# Antibody variants against ribosome maturation factor RimM

The antibody Fv covers a surface of RimM, from Bacilli, where loops meet strand and helix residues. An exposed isoleucine lies beside an arginine, with a lysine and acidic side chains nearby. All structures and binding effects described here come from computation, and none has been measured.

Target: MTYYRVARIVNTFGIRGQLKLIADTDFPEERFASGKTLYILKDLNSQPLASVQVAKAAIHKGTWLISFVDYDNINQVEGFKGCWLAIDESEQEELEEDSYYHHQLLGLEVVTLEGKTLGKIKEILQLGSNDVFVVQRNIPKAKDALIPFIGDVVKTVDLEAGQVKVELMEGLIDDEA

Starting design: VH: QVQLQESGPGLVKPSETLSLTCTVSGFSLKNSLLHWVRQAPGKGLEWLGVILYTGKTNYNTPFTSRLTISVDTSKNQFSLKLSSVTAADTAVYYCARAEGRAIDHWGQGTLVTVSS VL: EIVLTQSPDFQSVTPKEKVTITCRASQSVGNFLHWYQQKPDQSPKLLIKHATTLQSGIPSRFSGSGSGTDFTLTINSLEAEDAATYYCQQSDGESDTFGQGTKLEIK

This is the structural model for those sequences.
Amino acid sequence: MTYYRVARIVNTFGIRGQLKLIADTDFPEERFASGKTLYILKDLNSQPLASVQVAKAAIHKGTWLISFVDYDNINQVEGFKGCWLAIDESEQEELEEDSYYHHQLLGLEVVTLEGKTLGKIKEILQLGSNDVFVVQRNIPKAKDALIPFIGDVVKTVDLEAGQVKVELMEGLIDDEA
Amino acid sequence: QVQLQESGPGLVKPSETLSLTCTVSGFSLKNSLLHWVRQAPGKGLEWLGVILYTGKTNYNTPFTSRLTISVDTSKNQFSLKLSSVTAADTAVYYCARAEGRAIDHWGQGTLVTVSS
Amino acid sequence: EIVLTQSPDFQSVTPKEKVTITCRASQSVGNFLHWYQQKPDQSPKLLIKHATTLQSGIPSRFSGSGSGTDFTLTINSLEAEDAATYYCQQSDGESDTFGQGTKLEIK
């Protein structure tokens, strides 16, 4: 199993098993989310010392702090100082696929099932449970449309044609009626 | 069977130091956080601080200048000293244990009255 | 400092009814929130740890829910012995804090 580093554990914090991190990932909020499984490695070529589950991670005074399920005092975590936090190959592969796919979606034309052109995707917001397309409208002075990337709304993604087909639901856009 | 028992003087004069000892048994000190919590008569619970068997502590912020918690692992005891006491420090003092983050065992509590 | 605000402060309830007590934290504490019961002239007793986990020996009529900032203790069929004061406590911050307490009386 190949592991990919996401942070360096640089010190303990307090006596309740919190650890200070230097993040080594472009996706820290996702990598350190509560419930995620991470691996602790003394060095990147070794087998993990432990598999841990994130209890909580947050920035405190400019520094990432993390706690793990069942690690509740400093004695349990002192041995992790200087180690790497990592994800496994399947988690890394999933992240790389998502990032590549989202990049390919930028600039695609959004059309309704009826063929009405709404505009182009200028940004993708990653908001936890689902992503949101920020669509720059093809109508002057119109507000950006916020289209949730869910199966009920986004019906087709055609990268070759450069189009995303959507089914508009009540309230998704402000039509100029 | 986890046991914690507070002991010390029940009466302390204002401006003096309140000193209590908690004697513990039935658990490993290495896997435990040892707490002091107090409760003024008719009031809620107030956390004072916590100590590991290594002597490392964390104190509730208003008390950092007056509070000392210490541990003597050879006697299975940890202690509380609160300096410069006033009538506002009159309370039932509990020692307590947590194996994790939740306090799962409490002493019986001892009332300390601060009075001239 | 993390402030815990319980609601209500006091509740008079009939046996066998469902009771809900809430605890709101001033900032997220994840699941590092615990519930205690204190009967008159007794030490506190742990009921629920980590927001939802029932402590060994506690009746199944007690349950906990929530995460982050909003937490609930539920007693599904209140019994006379449940007359007590209930406290939430967070163990996430630099200092622990307790809520102000909720007193339940049986009527």

Numbering is sequential along each chain. Binder residues carry VH or VL, and unlabelled residues belong to RimM.

At the start, VH Leu33, VH Val50, VH Leu52 and VH Asn58 surround Ile15. Salt bridges join VH Arg101 to Asp72, VH Lys56 to Glu78, VL Asp92 to Lys56 and VL Asp96 to Arg16.

## 1. VH p.Leu33Phe/p.Gly100Ser

Swapping in VH p.Leu33Phe/p.Gly100Ser is predicted to make the antibody a stronger binder of RimM. In CDR-H1, leucine rests against Ile15 alone, whereas phenylalanine also reaches Arg16, Asp72 and Asn73. In CDR-H3, serine settles against Asp72, which glycine only grazes. Both plausibly fill spare room, though their contributions cannot be separated. The pair is carried forward.

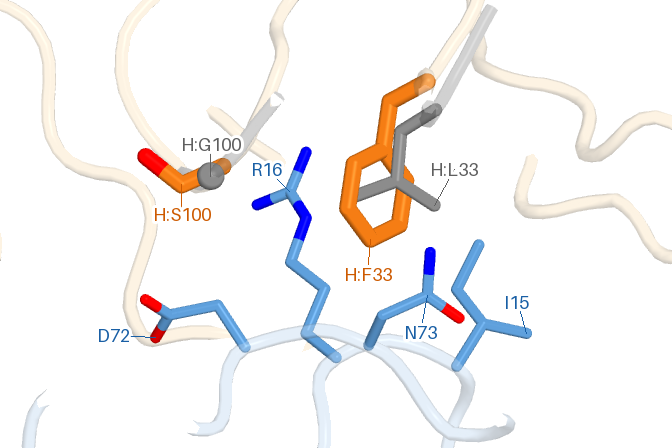
VH p.Leu33Phe/p.Gly100Ser, with old side chains gray, new ones orange, and target Ile15, Arg16, Asp72 and Asn73 blue. In every panel, a dashed line is a polar contact in that particular model; the text counts only contacts that most of the models share.

## 2. VH p.Phe33Trp

The binder bearing VH p.Phe33Trp is expected to engage RimM far less tightly than the best design so far does. Phenylalanine fits between the Ile15 and Asp72 loops, but tryptophan yields no reliable bound structure. The larger indole may overfill this space, and phenylalanine stays.

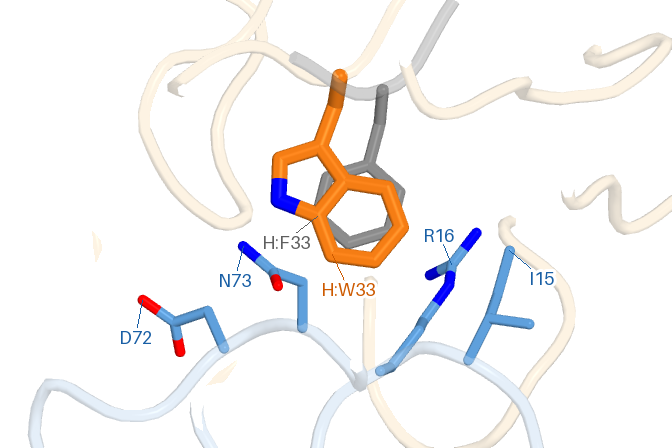
VH p.Phe33Trp beside target Ile15, Arg16, Asp72 and Asn73.

## 3. VH p.Asn58Trp

The binder is changed by VH p.Asn58Trp. What follows for predicted binding is severe impairment. The CDR-H2 asparagine lies against Ile15, while the mutant cannot be placed on RimM with confidence. A bulky, rigid ring may be hard to accommodate even beside a hydrophobic partner. The mutation is dropped.

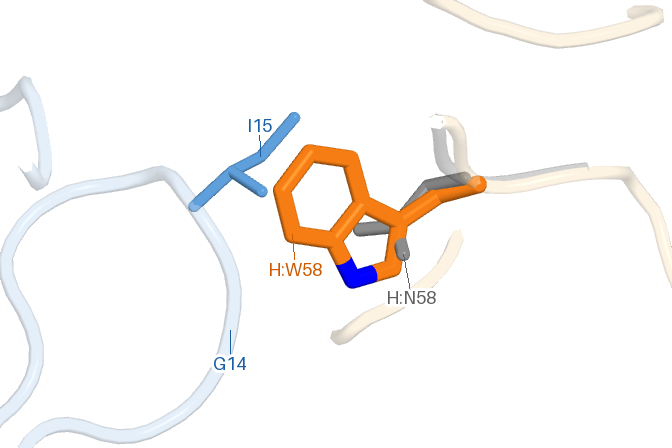
VH p.Asn58Trp laid onto the earlier design's pose, near target Gly14 and Ile15.

## 4. VL p.Ser95Val

Assuming the binder acquires VL p.Ser95Val, the modelled complex is more stable. The CDR-L3 serine has no lasting target contact, and valine only brushes Arg16. Its neighbours gain more: the VL Gly93 backbone hydrogen-bonds to Arg16, and VL Glu94 meets Gly14 and bonds to the Ile15 backbone, although VH Arg101 stops leaning on Arg16. The β-branched valine may steady a useful loop shape. It is carried forward.

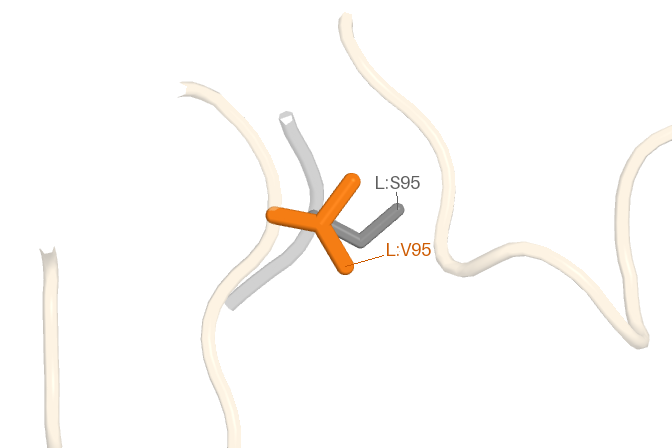
VL p.Ser95Val, with no target residue close enough to draw.

## 5. VL p.Ser28Tyr

Computed annotation for VL p.Ser28Tyr: affinity-reducing. This CDR-L1 position keeps its backbone hydrogen bond to Lys56, and both the new ring and VL Phe32 now press against that lysine. Elsewhere, VH Arg101 comes close to the like charge of Arg16. The added packing brings no net benefit, and the contacts do not clearly explain why. Serine stays.

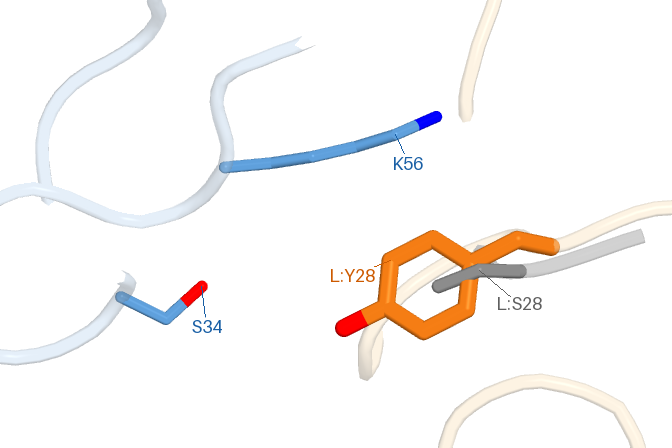
VL p.Ser28Tyr with target Ser34 and Lys56.

## 6. VL p.Glu94Leu/p.Asp96Ser

Swapping in VL p.Glu94Leu/p.Asp96Ser is predicted to leave a much weaker binder. VL Glu94 lies along Gly14 and Arg16 and hydrogen-bonds to Gln18 and the Ile15 backbone, while VL Asp96 pairs with Arg16. Without these carboxylates, no dependable complex emerges. This target loop probably needs acidic partners, but the loss cannot be assigned to either mutation alone. Neither is kept.

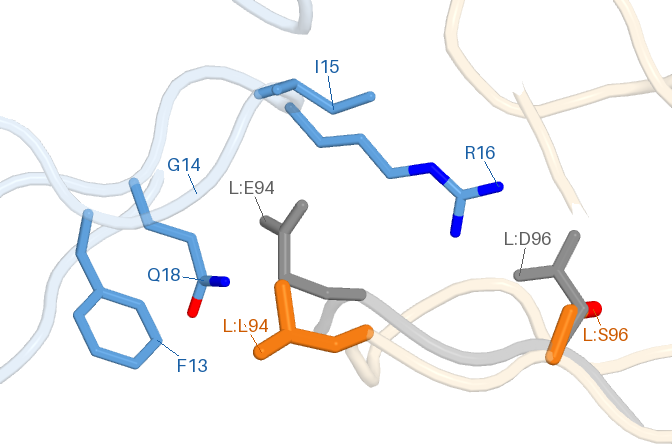
VL p.Glu94Leu/p.Asp96Ser laid onto the earlier design's pose, with target Gly14, Ile15, Arg16 and Gln18.

## 7. VH p.Arg101Thr

The binder bearing VH p.Arg101Thr is modelled as engaging RimM much less tightly than the best design so far does. The CDR-H3 arginine forms a salt bridge with Asp72 and a hydrogen bond to the Arg16 backbone. With threonine, the binding arrangement is uncertain. A short, neutral side chain presumably cannot link these loops, so arginine remains.

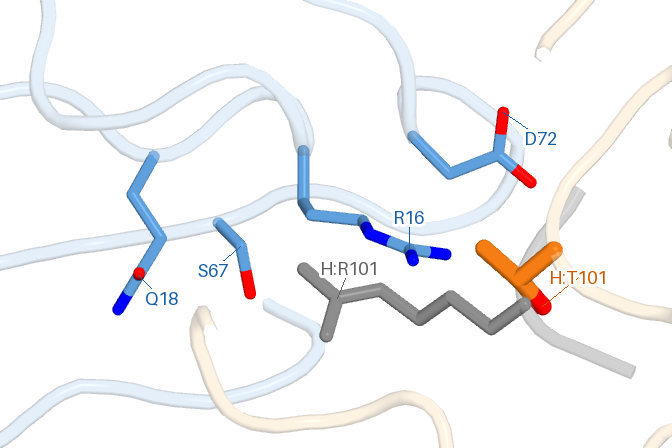
VH p.Arg101Thr among target Arg16, Gln18, Ser67 and Asp72.

## 8. VH p.Leu52Phe

The binder is changed by VH p.Leu52Phe. What follows for predicted binding is enhancement. The CDR-H2 leucine touches Ile15, whereas phenylalanine lies across Asn73 and the helical Ile74 and Asn75. VH Asn31 and VH Tyr53 both gain hydrogen bonds to Asn75. Extending the interface onto the helix seems to outweigh a close approach between the positive charges of VH Arg101 and Arg16. The mutation is carried forward.

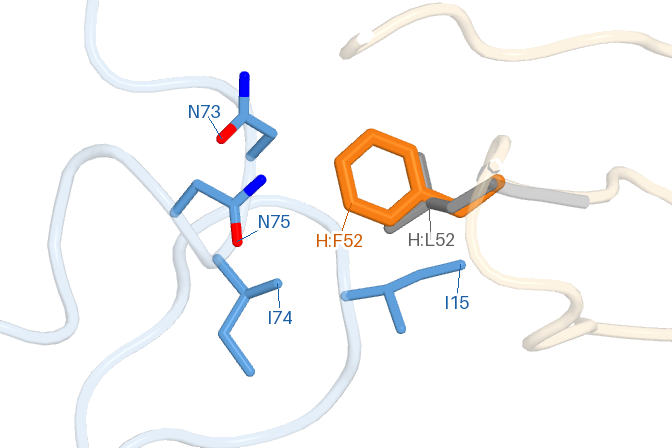
VH p.Leu52Phe with target Ile15, Asn73, Ile74 and Asn75.

## 9. VL p.Gly30Leu

Assuming the binder acquires VL p.Gly30Leu, the complex is expected to be far less stable. The CDR-L1 glycine skims Ala55 and Lys56. Leucine makes fuller contact with Ala55, but VL Phe32 leaves Ala55 and Ser67, and VL Ser91 loses its backbone bond to Arg16. The added bulk may wedge VL away from the strand surface. Glycine stays.

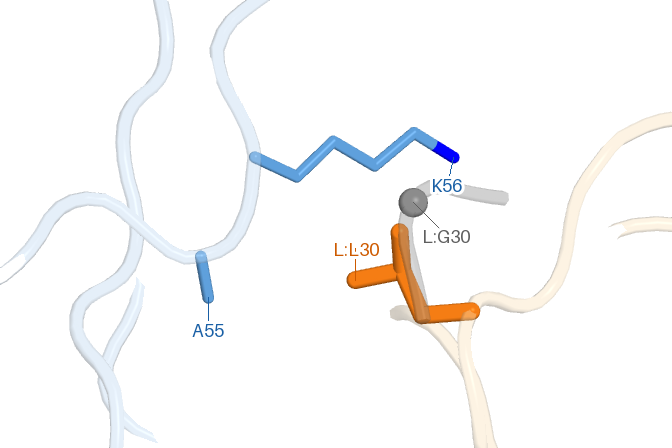
VL p.Gly30Leu beside target Ala55 and Lys56.

## 10. VL p.Gly93Lys

Predicted annotation for VL p.Gly93Lys: strongly affinity-reducing. The backbone bond from this CDR-L3 position to Arg16 survives, but the new positive charge sits near Lys56. VL Phe32 loses Ser67, and VL Glu94 no longer bonds to the Arg16 backbone. Repulsion may add to a broader disturbance of neighbouring contacts. The mutation is dropped.

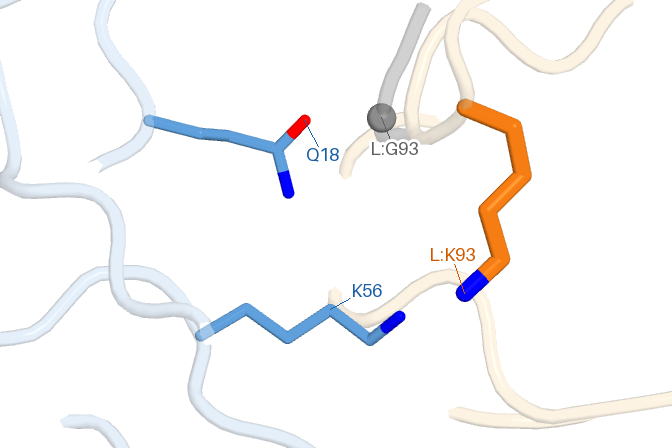
VL p.Gly93Lys near target Gln18 and Lys56.

## 11. VH p.Asn31Asp

Swapping in VH p.Asn31Asp is predicted to leave an about equally good binder. Both residues hydrogen-bond from CDR-H1 to Asn75. They are similar in size and each offers an acceptor oxygen, which may be all this contact requires. The best design so far retains asparagine.

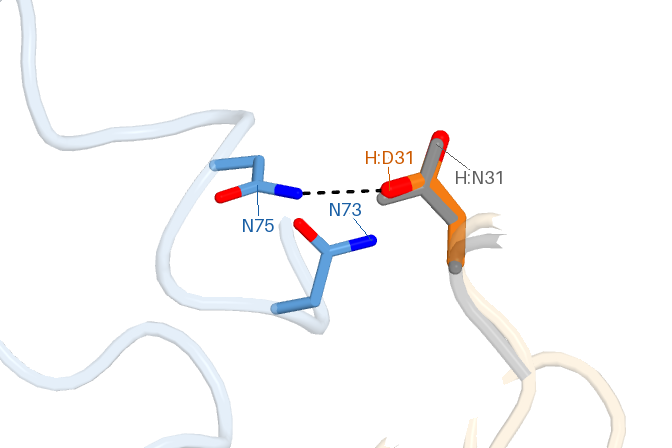
VH p.Asn31Asp with target Asn73 and Asn75.

## 12. VL p.Asp92Glu

The binder bearing VL p.Asp92Glu is expected to engage RimM less tightly than the best design so far does. Glutamate preserves the packing and salt bridge with Lys56. However, the VL Ser91 backbone releases Arg16, and VL Glu94 loses its bond to the Arg16 backbone. Fitting an extra methylene into the same ion pair may shift CDR-L3. Aspartate stays.

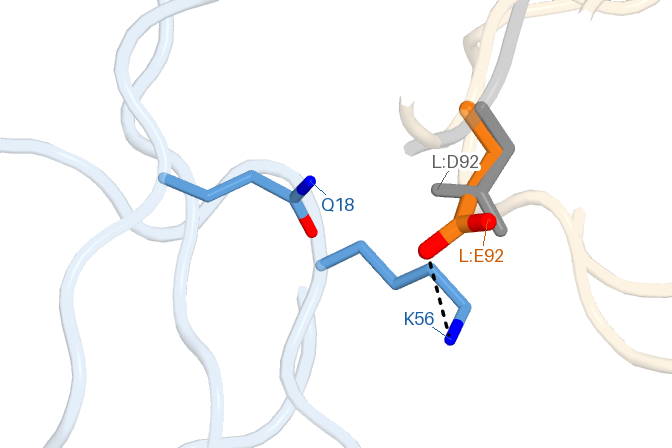
VL p.Asp92Glu beside target Gln18 and Lys56.

## 13. VH p.Phe52Leu/VL p.Gly93Leu

The binder is changed by VH p.Phe52Leu/VL p.Gly93Leu. What follows for computed binding is little net effect. VH Leu52 returns to Ile15, the hydrogen bonds to Asn75 disappear, and VH Lys56 pairs with Glu78. VL Leu93 keeps the backbone bond to Arg16 and reaches His60, while the VL Asp92 backbone bonds to Gln18 and VL Glu94 leaves Gly14. Since design 8 favors VH Phe52, VL Leu93 plausibly offsets its removal. Neither mutation is carried forward.

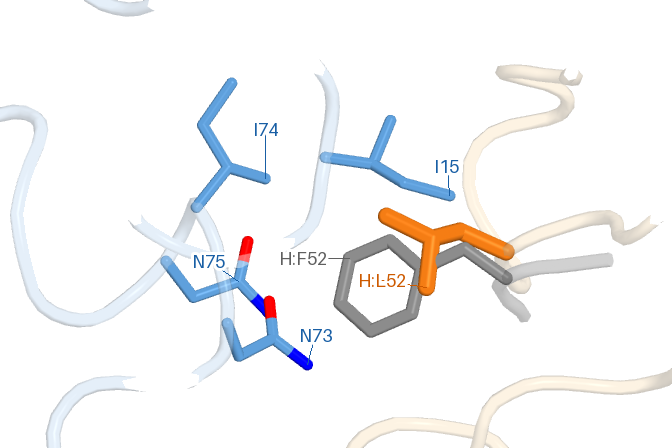
VH p.Phe52Leu with target Ile15, Asn73, Ile74 and Asn75.

## 14. VL p.Gly93Glu

Assuming the binder acquires VL p.Gly93Glu, the modelled complex is less stable. Glutamate gives up glycine's backbone bond to Arg16 and only grazes Arg16 and His60. VL Glu94 loses its bonds to the Ile15 and Arg16 backbone, and the salt bridge from VH Arg101 to Asp72 breaks. Both charges fare poorly here, suggesting that loop fit matters beyond the sign of the charge. Glycine remains.

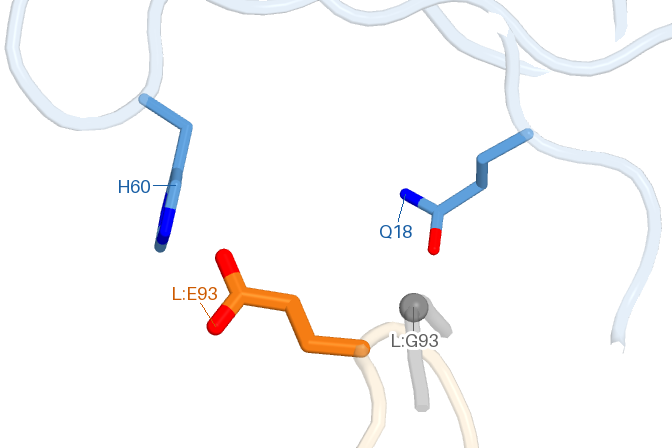
VL p.Gly93Glu near target Gln18 and His60.

## 15. VL p.Gly30Arg

Computed annotation for VL p.Gly30Arg: strongly affinity-reducing. Glycine sits lightly against Ala55 and Lys56, whereas arginine gives no trustworthy placement of the antibody. Together with the leucine result, this suggests too little room for a large side chain, charged or not. The mutation is dropped.

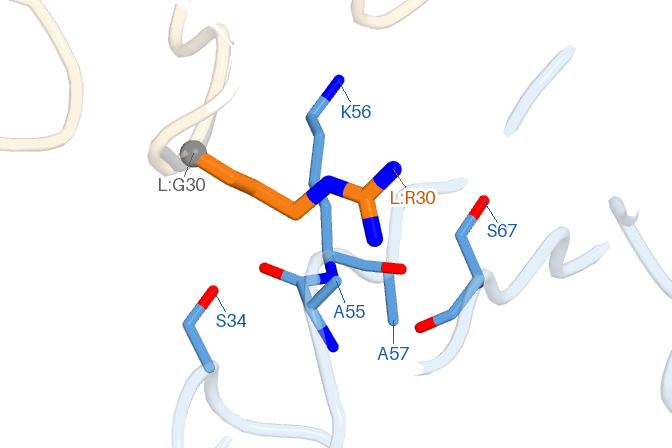
VL p.Gly30Arg laid onto the earlier design's pose, near target Ala55, Lys56, Ala57 and Ser67.

## 16. VH p.Tyr53Asn/VL p.Glu94Asp

Swapping in VH p.Tyr53Asn/VL p.Glu94Asp is predicted to leave a far weaker binder. VH Tyr53 hydrogen-bonds to Asn75, and VL Glu94 to Gln18 and the backbone of Ile15 and Arg16. The mutant's binding mode is unresolved. Both replacements are polar but shorter, so lost reach is a reasonable guess, with either or both responsible. Neither is kept.

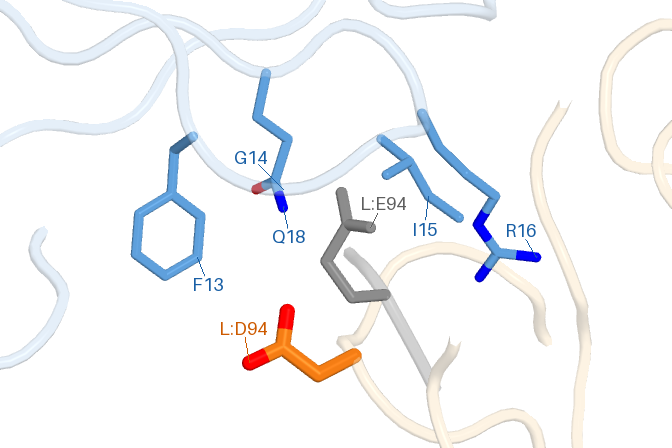
VL p.Glu94Asp laid onto the earlier design's pose, with target Gly14, Ile15, Arg16 and Gln18.

## 17. VH p.Asn58Arg/VL p.Gly93Gln

The binder bearing VH p.Asn58Arg/VL p.Gly93Gln is expected to engage RimM far less tightly than the best design so far does. Arginine rests on Ile15, which asparagine now only brushes, and glutamine retains the backbone bond to Arg16. As in design 10, VL Phe32 loses Ser67 and VL Glu94 loses its bond to the Arg16 backbone. That resemblance casts suspicion on VL Gln93 without isolating it. Both mutations are dropped.

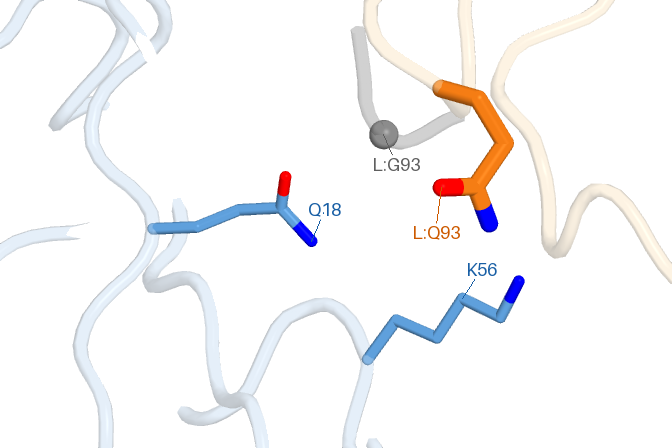
VL p.Gly93Gln beside target Gln18 and Lys56.

## What RimM wants from a binder

Design 8 is the best overall, combining VH p.Leu33Phe/p.Leu52Phe/p.Gly100Ser with VL p.Ser95Val. It is predicted to bind far better than the start, and its interface is modelled with confidence.

Final design: VH: QVQLQESGPGLVKPSETLSLTCTVSGFSLKNSFLHWVRQAPGKGLEWLGVIFYTGKTNYNTPFTSRLTISVDTSKNQFSLKLSSVTAADTAVYYCARAESRAIDHWGQGTLVTVSS VL: EIVLTQSPDFQSVTPKEKVTITCRASQSVGNFLHWYQQKPDQSPKLLIKHATTLQSGIPSRFSGSGSGTDFTLTINSLEAEDAATYYCQQSDGEVDTFGQGTKLEIK

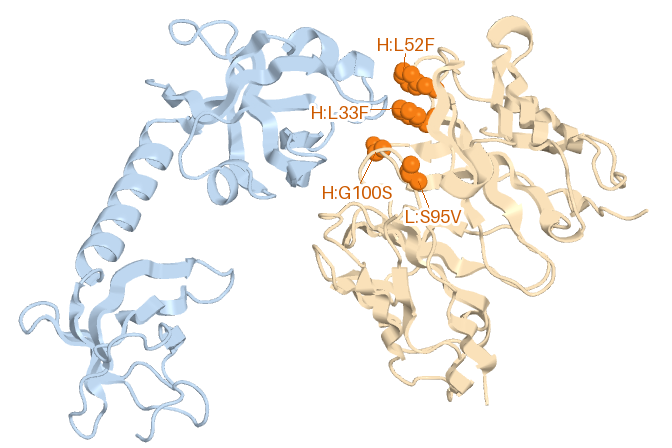
The final complex, with RimM pale blue, the binder pale orange, and side chains that differ from the start as orange spheres.

In VH, the predictions favor phenylalanine at position 33 against Ile15, Arg16 and Asn73, tested together with VH Ser100. They also favor VH Phe52 at the helix, where VH Tyr53 and either asparagine or aspartate at VH 31 bond to Asn75. VH Arg101 supplies the length and positive charge to meet Asp72.

In VL, they favor an acidic CDR-L3: VL Asp92 for Lys56, VL Glu94 for Gln18 and the nearby backbone, and VL Asp96 for Arg16. VL Val95 appears to support this loop indirectly, and VL Gly30 seems to let VL Phe32 reach Ala55 and Ser67.

The predictions argue against tryptophan at VH 33 or VH 58, tyrosine at VL 28, bulk at VL 30, a longer acid at VL 92, and charge at VL 93, where leucine appears tolerated. They favor an added contact mainly when the surrounding hydrogen bonds to Arg16 survive it.